Client: My target is an L,D-transpeptidase catalytic domain from Pseudonocardiaceae: MVKPTPCTISDGACIQLSTNQSWVVRGDKIVYGPVPITHGRKGHETPLGDFPVLRKVKNEWSRPYNAPMPWSTYFTESGIAFHEGSLTDPSHGCIHLDPKAAQYYFTNLSIGETVQVVS

My starting design is an 85-residue minibinder: SVKLSPAQRQRIIDILRRYLREMAQASREAQPNRPPPEIDEPEQVRQLEKLSDAQLLAPGRATLRILRHIAAARAAGRPFDGRKF

Predicted structure:
Amino acid sequence: MVKPTPCTISDGACIQLSTNQSWVVRGDKIVYGPVPITHGRKGHETPLGDFPVLRKVKNEWSRPYNAPMPWSTYFTESGIAFHEGSLTDPSHGCIHLDPKAAQYYFTNLSIGETVQVVS
Amino acid sequence: SVKLSPAQRQRIIDILRRYLREMAQASREAQPNRPPPEIDEPEQVRQLEKLSDAQLLAPGRATLRILRHIAAARAAGRPFDGRKF
Repeated sequence: MVKPTPCTISDGACIQLSTNQSWVVRGDKIVYGPVPITHGRKGHETPLGDFPVLRKVKNEWSRPYNAPMPWSTYFTESGIAFHEGSLTDPSHGCIHLDPKAAQYYFTNLSIGETVQVVS
Repeated sequence: SVKLSPAQRQRIIDILRRYLREMAQASREAQPNRPPPEIDEPEQVRQLEKLSDAQLLAPGRATLRILRHIAAARAAGRPFDGRKF
């Protein structure tokens, strides 16, 4: 079957780091995206692989970086999340989305769904 | 393919509920001078009850490791920072 995204998942979120894009997929169909992202800078790379959504926090704050993380959808144990943030500056590993996309991801991804990160 | 019995399913949901509650409490403790994070715990519980067996199992060992780190931070008298953990 030809996959509609660079990812192999049939359901969940796909992140492609090389093109700065992400999609939400349901039943092998794109239901949202592509949307632009930024991701981890050199030395703080967003990890490749499959990750489950672990938790969601609507009005999150990052203590290490002293910054807001609106509409956070966490998918790694190390605290990497999708959230609203700059689409021009790389992050420290998190996936920045514009405000509308961050809200969509927060609302539409459930705990336990797969986030797949590819290069 | 492993299916969860109703009792197994409920036990995993209870673990995830505890994990989500502990994360919320740790966030409040770490940031006492900021507005508390908005966490809709009743909605999160309702969403947990709708998850497939595979989705319930997927957080798995990650949630247990995070709970251990929260416990260690409390024992050391330090705030737990789940955003970098």

What is the site like?

Consultant: It centres on the target's strand residues L54 to V57, with K58, N59, W61 and R63 beyond them and loops around E77 and I111 nearby. All structures and effects here come from computed predictions, not measurements. Each step is compared with the baseline, the best design so far.

Client: Is R65M in the binder deleterious to binding?

Consultant: No, it is predicted to be neutral. In helix 3, methionine loses the salt bridge to target E77 but still rests against it. New hydrogen bonds elsewhere may compensate. The baseline keeps R65.

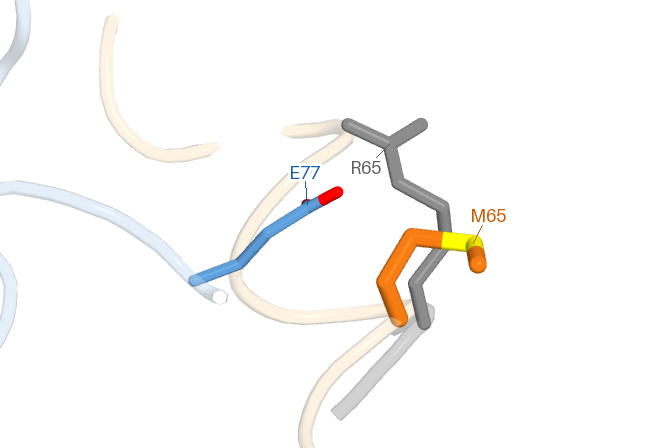
R65M beside target E77, with the old side chain gray, the new one orange and the target's residues blue. Only one of the repeated predictions is pictured each time, with dashes for its possible hydrogen bonds; the text goes by what most predictions agree on, which may be fewer bonds.

Client: True or false: Q44A would cost some binding.

Consultant: True, the predicted loss is large. Q44 in helix 2 hydrogen-bonds to the backbone of target K56. Alanine's side chain cannot, which may be why no reliable binding arrangement emerges.

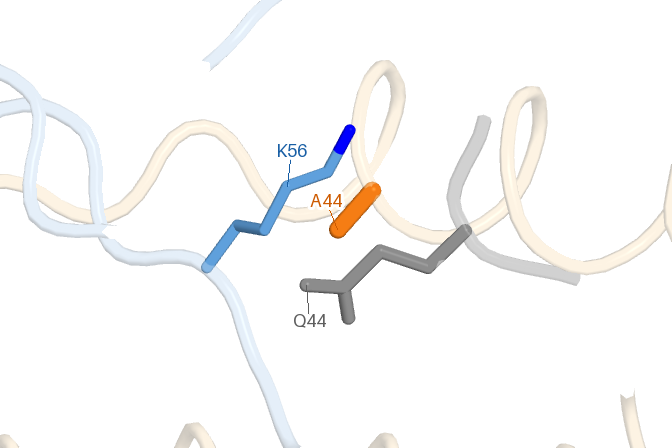
Q44A beside target K56.

Client: Does L51Y do anything to binding at all?

Consultant: Yes, it greatly weakens predicted binding. This loop leucine lies against target I111, and with tyrosine the binder's placement becomes uncertain. The ring may be too bulky.

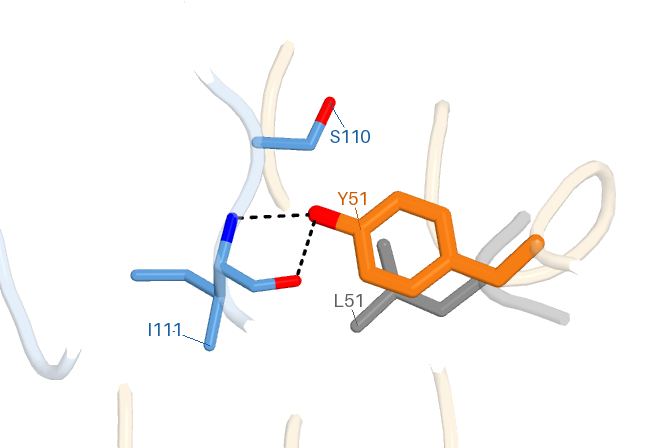
L51Y near target S110 and I111.

Client: Is F85W deleterious?

Consultant: No, it is modelled as neutral, so F85 stays. The terminal phenylalanine only grazes target E77 to G79. Tryptophan meets target S78 and I80 and makes a backbone hydrogen bond to Y65, yet these extra contacts bring no clear benefit.

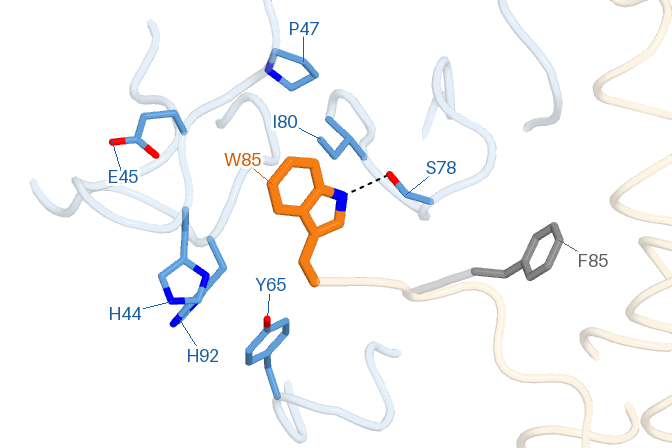
F85W near target Y65, S78 and I80, with the old binder laid onto the new pose.

Client: True or false: Q31R would cost binding.

Consultant: True, much of it is expected to go. The loop glutamine leans on target W61, whereas the arginine variant has no dependable fit. Its length, or repulsion from target R63, could be responsible.

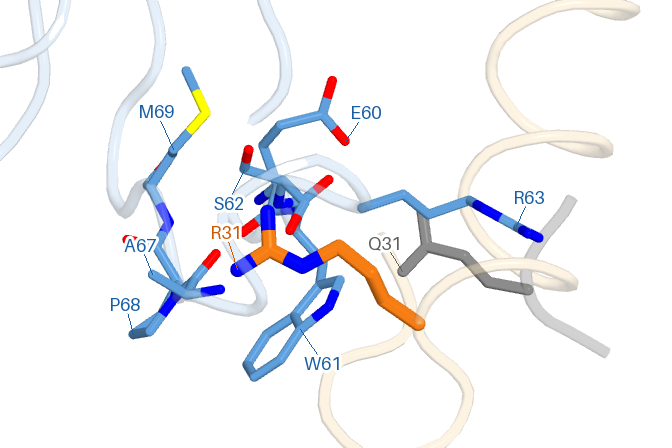
Q31R overlaid on the earlier pose, near target E60, W61 and R63.

Client: Does E38H affect binding?

Consultant: Yes, predicted binding falls sharply. This loop glutamate pairs backbones with target K58, forms a salt bridge to it and hydrogen-bonds to N59. Histidine lacks the negative charge, perhaps explaining why no convincing complex appears.

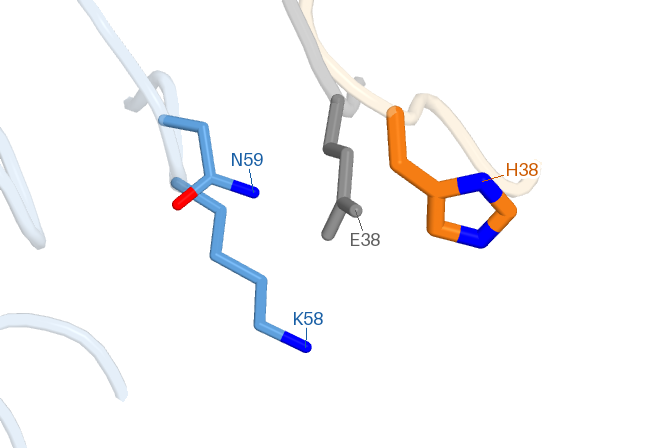
E38H overlaid on the earlier pose, beside target K58 and N59.

Client: Is R34Q deleterious?

Consultant: Yes, it is predicted to be. Both residues touch target W61 from a binder loop, so the contacts don't explain the loss. Arginine's positive charge may suit the aromatic ring better.

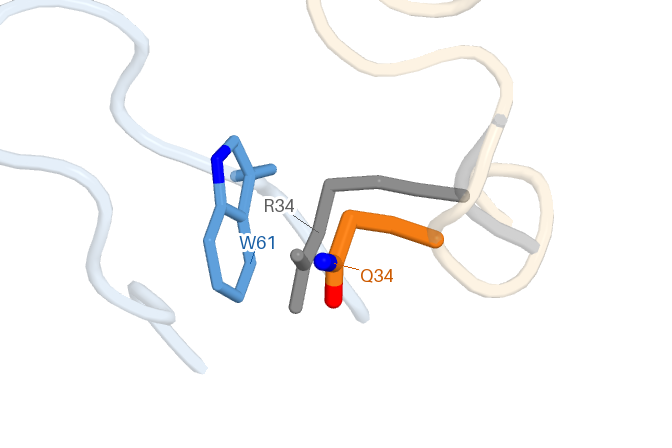
R34Q beside target W61.

Client: True or false: Q55T would cost binding.

Consultant: False; modelled binding is retained. Either side chain in helix 3 sits against target G112, suggesting that glutamine's length is unnecessary. The baseline stays as it is.

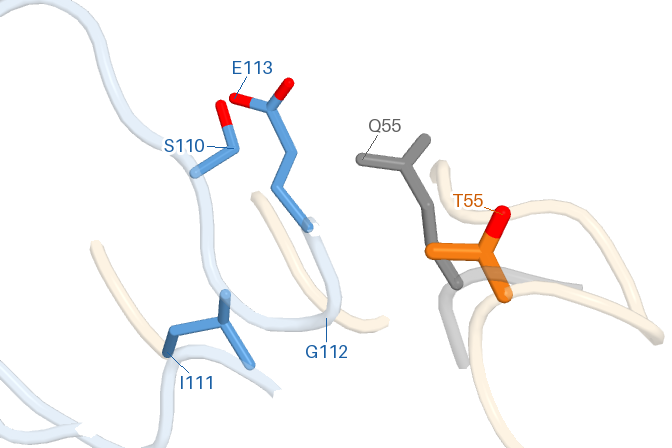
Q55T near target S110 to E113.

Client: Does E38Q do anything?

Consultant: Yes, it greatly weakens computed binding, leaving the docking uncertain. Glutamine has nearly glutamate's shape and can hydrogen-bond, so this points to the charge pairing with target K58.

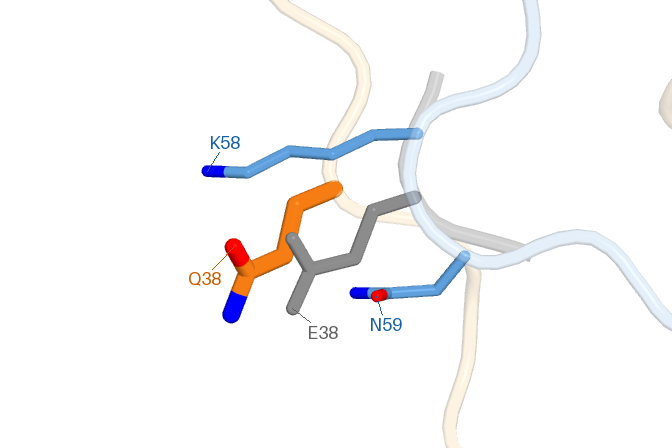
E38Q overlaid on the earlier pose, beside target K58 and N59.

Client: Is P59E deleterious?

Consultant: Yes, severely so in the prediction. Proline in helix 3 nestles against target G112, while the variant finds no clear placement. A longer, charged side chain probably suits this close approach poorly.

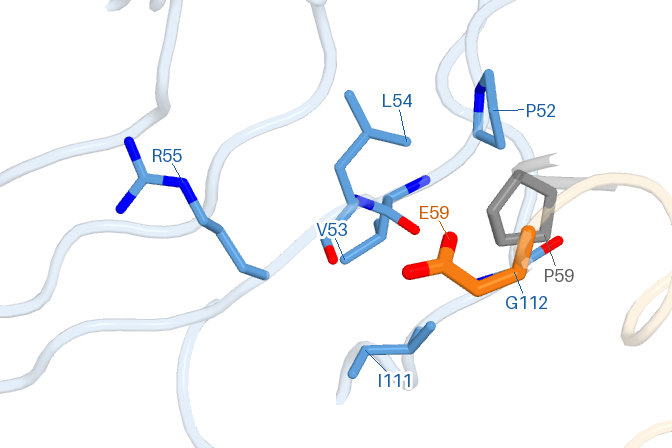
P59E overlaid on the earlier pose, near target P52, L54 and G112.

Client: True or false: E38K would cost binding.

Consultant: True, a large loss is predicted, with no trustworthy complex. Lysine would put a positive charge beside target K58. All three replacements remove the negative charge, the likeliest shared cause.

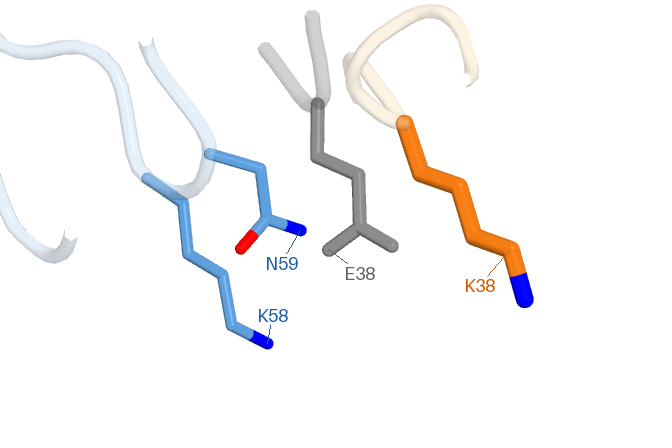
E38K overlaid on the earlier pose, beside target K58 and N59.

Client: Does L51S affect binding at all?

Consultant: Yes, expected binding is far weaker, and the arrangement is unresolved. Small, polar serine presumably cannot replace leucine against target I111. Together with tyrosine's result, that suggests a need for a medium-sized hydrophobic residue.

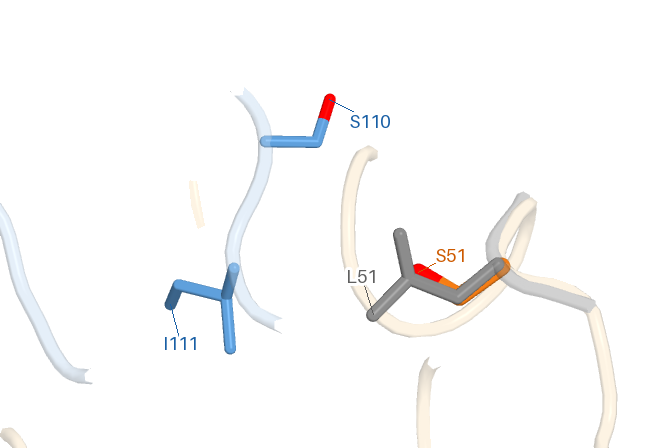
L51S overlaid on the earlier pose, near target S110 and I111.

Client: Is R83P deleterious?

Consultant: No; it is predicted to be advantageous, and it enters the baseline. Arginine touches target S62 and M69, whereas proline meets S78. Proline restricts the backbone, so it may hold this binder loop in a more suitable shape.

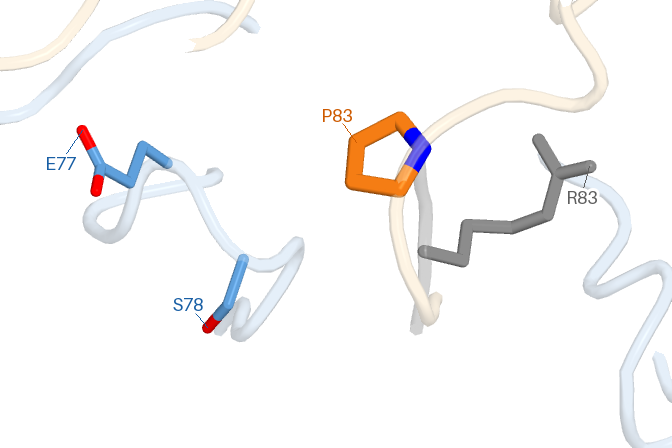
R83P near target E77 and S78, with the old binder laid onto the new pose.

Client: True or false: adding G82Y would cost binding.

Consultant: False; it gains predicted binding and is carried forward. In this baseline the loop glycine has no consistent contact. Tyrosine reaches target Y74, E77, S78 and G79, plausibly filling empty space with its ring. Binder Y19 also trades its contact with target R55 for a hydrogen bond to the L54 backbone.

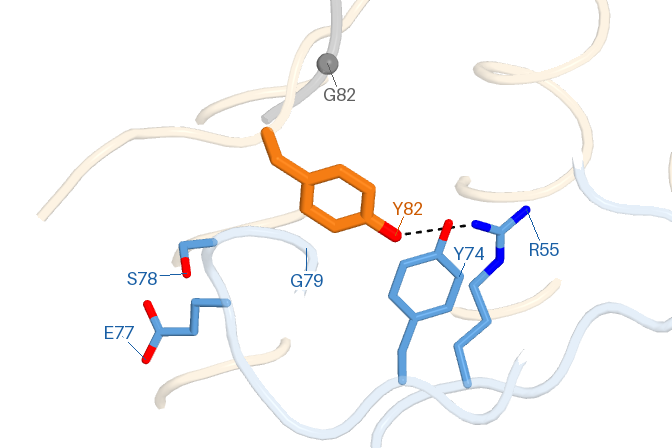
G82Y among target R55, Y74, E77, S78 and G79.

Client: Does H69R do anything?

Consultant: Yes, it weakens modelled binding, so H69 stays. The helix 3 histidine has no regular partner on the target, and arginine only brushes E77. The binder shifts, gaining some contacts but losing those of its Q55 with target G112 and its P79 with target R63. That rearrangement may outweigh any charge attraction.

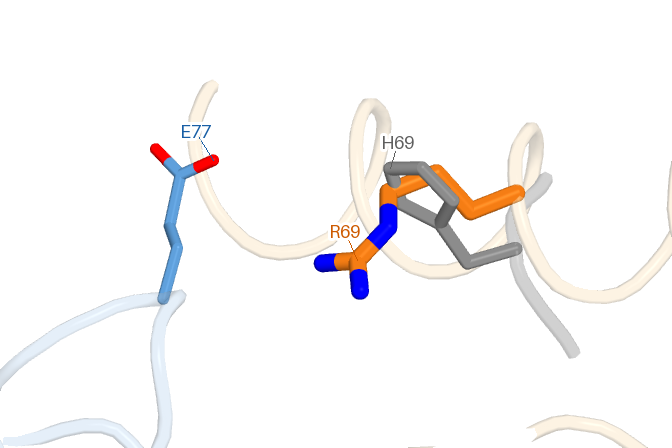
H69R near target E77.

Client: Is L16Y deleterious?

Consultant: No; the prediction favors it, and it joins the baseline. Leucine in helix 1 makes no lasting contact, while tyrosine hydrogen-bonds to the backbone of target L54 and lies against I111. Its hydroxyl and ring seem suited to a polar backbone beside a hydrophobic patch. Binder Y19 switches its hydrogen bond from target L54 to R55, and binder L20 loses touch with target I111.

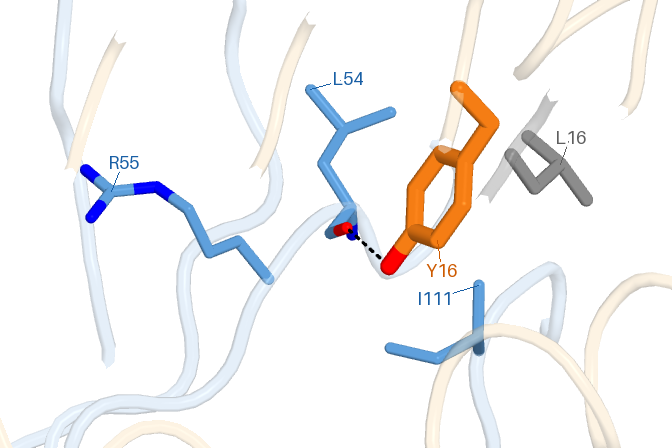
L16Y beside target L54, R55 and I111.

Client: True or false: R34P would cost binding.

Consultant: True, predicted binding drops, so the change is dropped too. Proline gives up the contact with target W61, and binder Q31 and F80 lose theirs with target R63. As with glutamine, the missing arginine against the ring may matter.

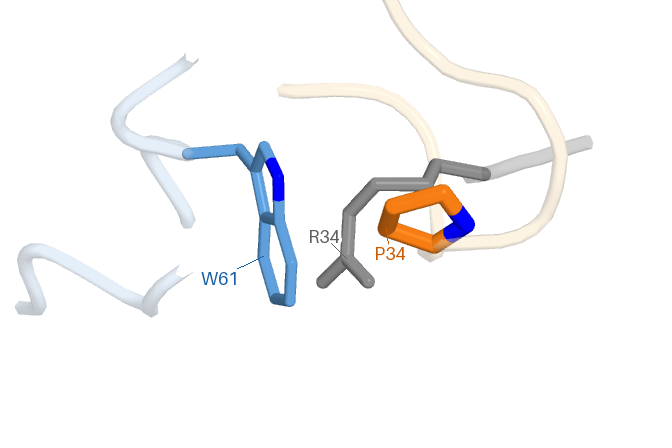
R34P near target W61.

Client: Which design comes out best?

Consultant: The one with L16Y, G82Y and R83P, predicted to bind far better than the start: SVKLSPAQRQRIIDIYRRYLREMAQASREAQPNRPPPEIDEPEQVRQLEKLSDAQLLAPGRATLRILRHIAAARAAGRPFDYPKF

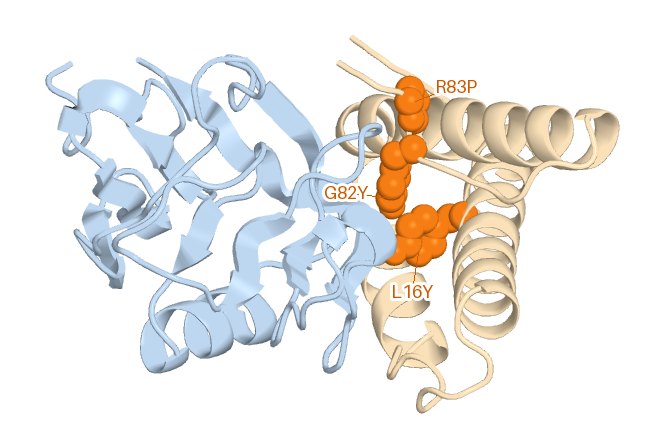
The final complex, with the target pale blue, the binder pale orange and the side chains changed by L16Y, G82Y and R83P as orange spheres.

Client: So what does this target want from a binder?

Consultant: The predictions favor hydrogen bonds to its exposed backbone: binder Y16, Q44 and E38 pair with target L54, K56 and K58. Around these, binder Y19, L20 and M23 cover target R55, while binder Y16 and L48 supply hydrophobic contact with target I111. Tyrosine at binder position 82 lies along the target's E77 to G79 loop and hydrogen-bonds to R55, with proline preferred next to it at 83.

They also favor keeping the binder's glutamine at 31 and arginine at 34 against target W61, a compact proline at 59, glutamate at 38 and leucine at 51. Those last two preferences come from the starting design, since the E38 salt bridge and the L51 contact are not evident in the final model. Binder positions 55, 65 and 85 each tolerate the one replacement tried.

For predicted binding, avoid removing the negative charge at 38, trimming 44 to alanine, putting a much larger or a small polar residue at 51, replacing arginine at 34, or introducing arginine at 31 or 69 or glutamate at 59.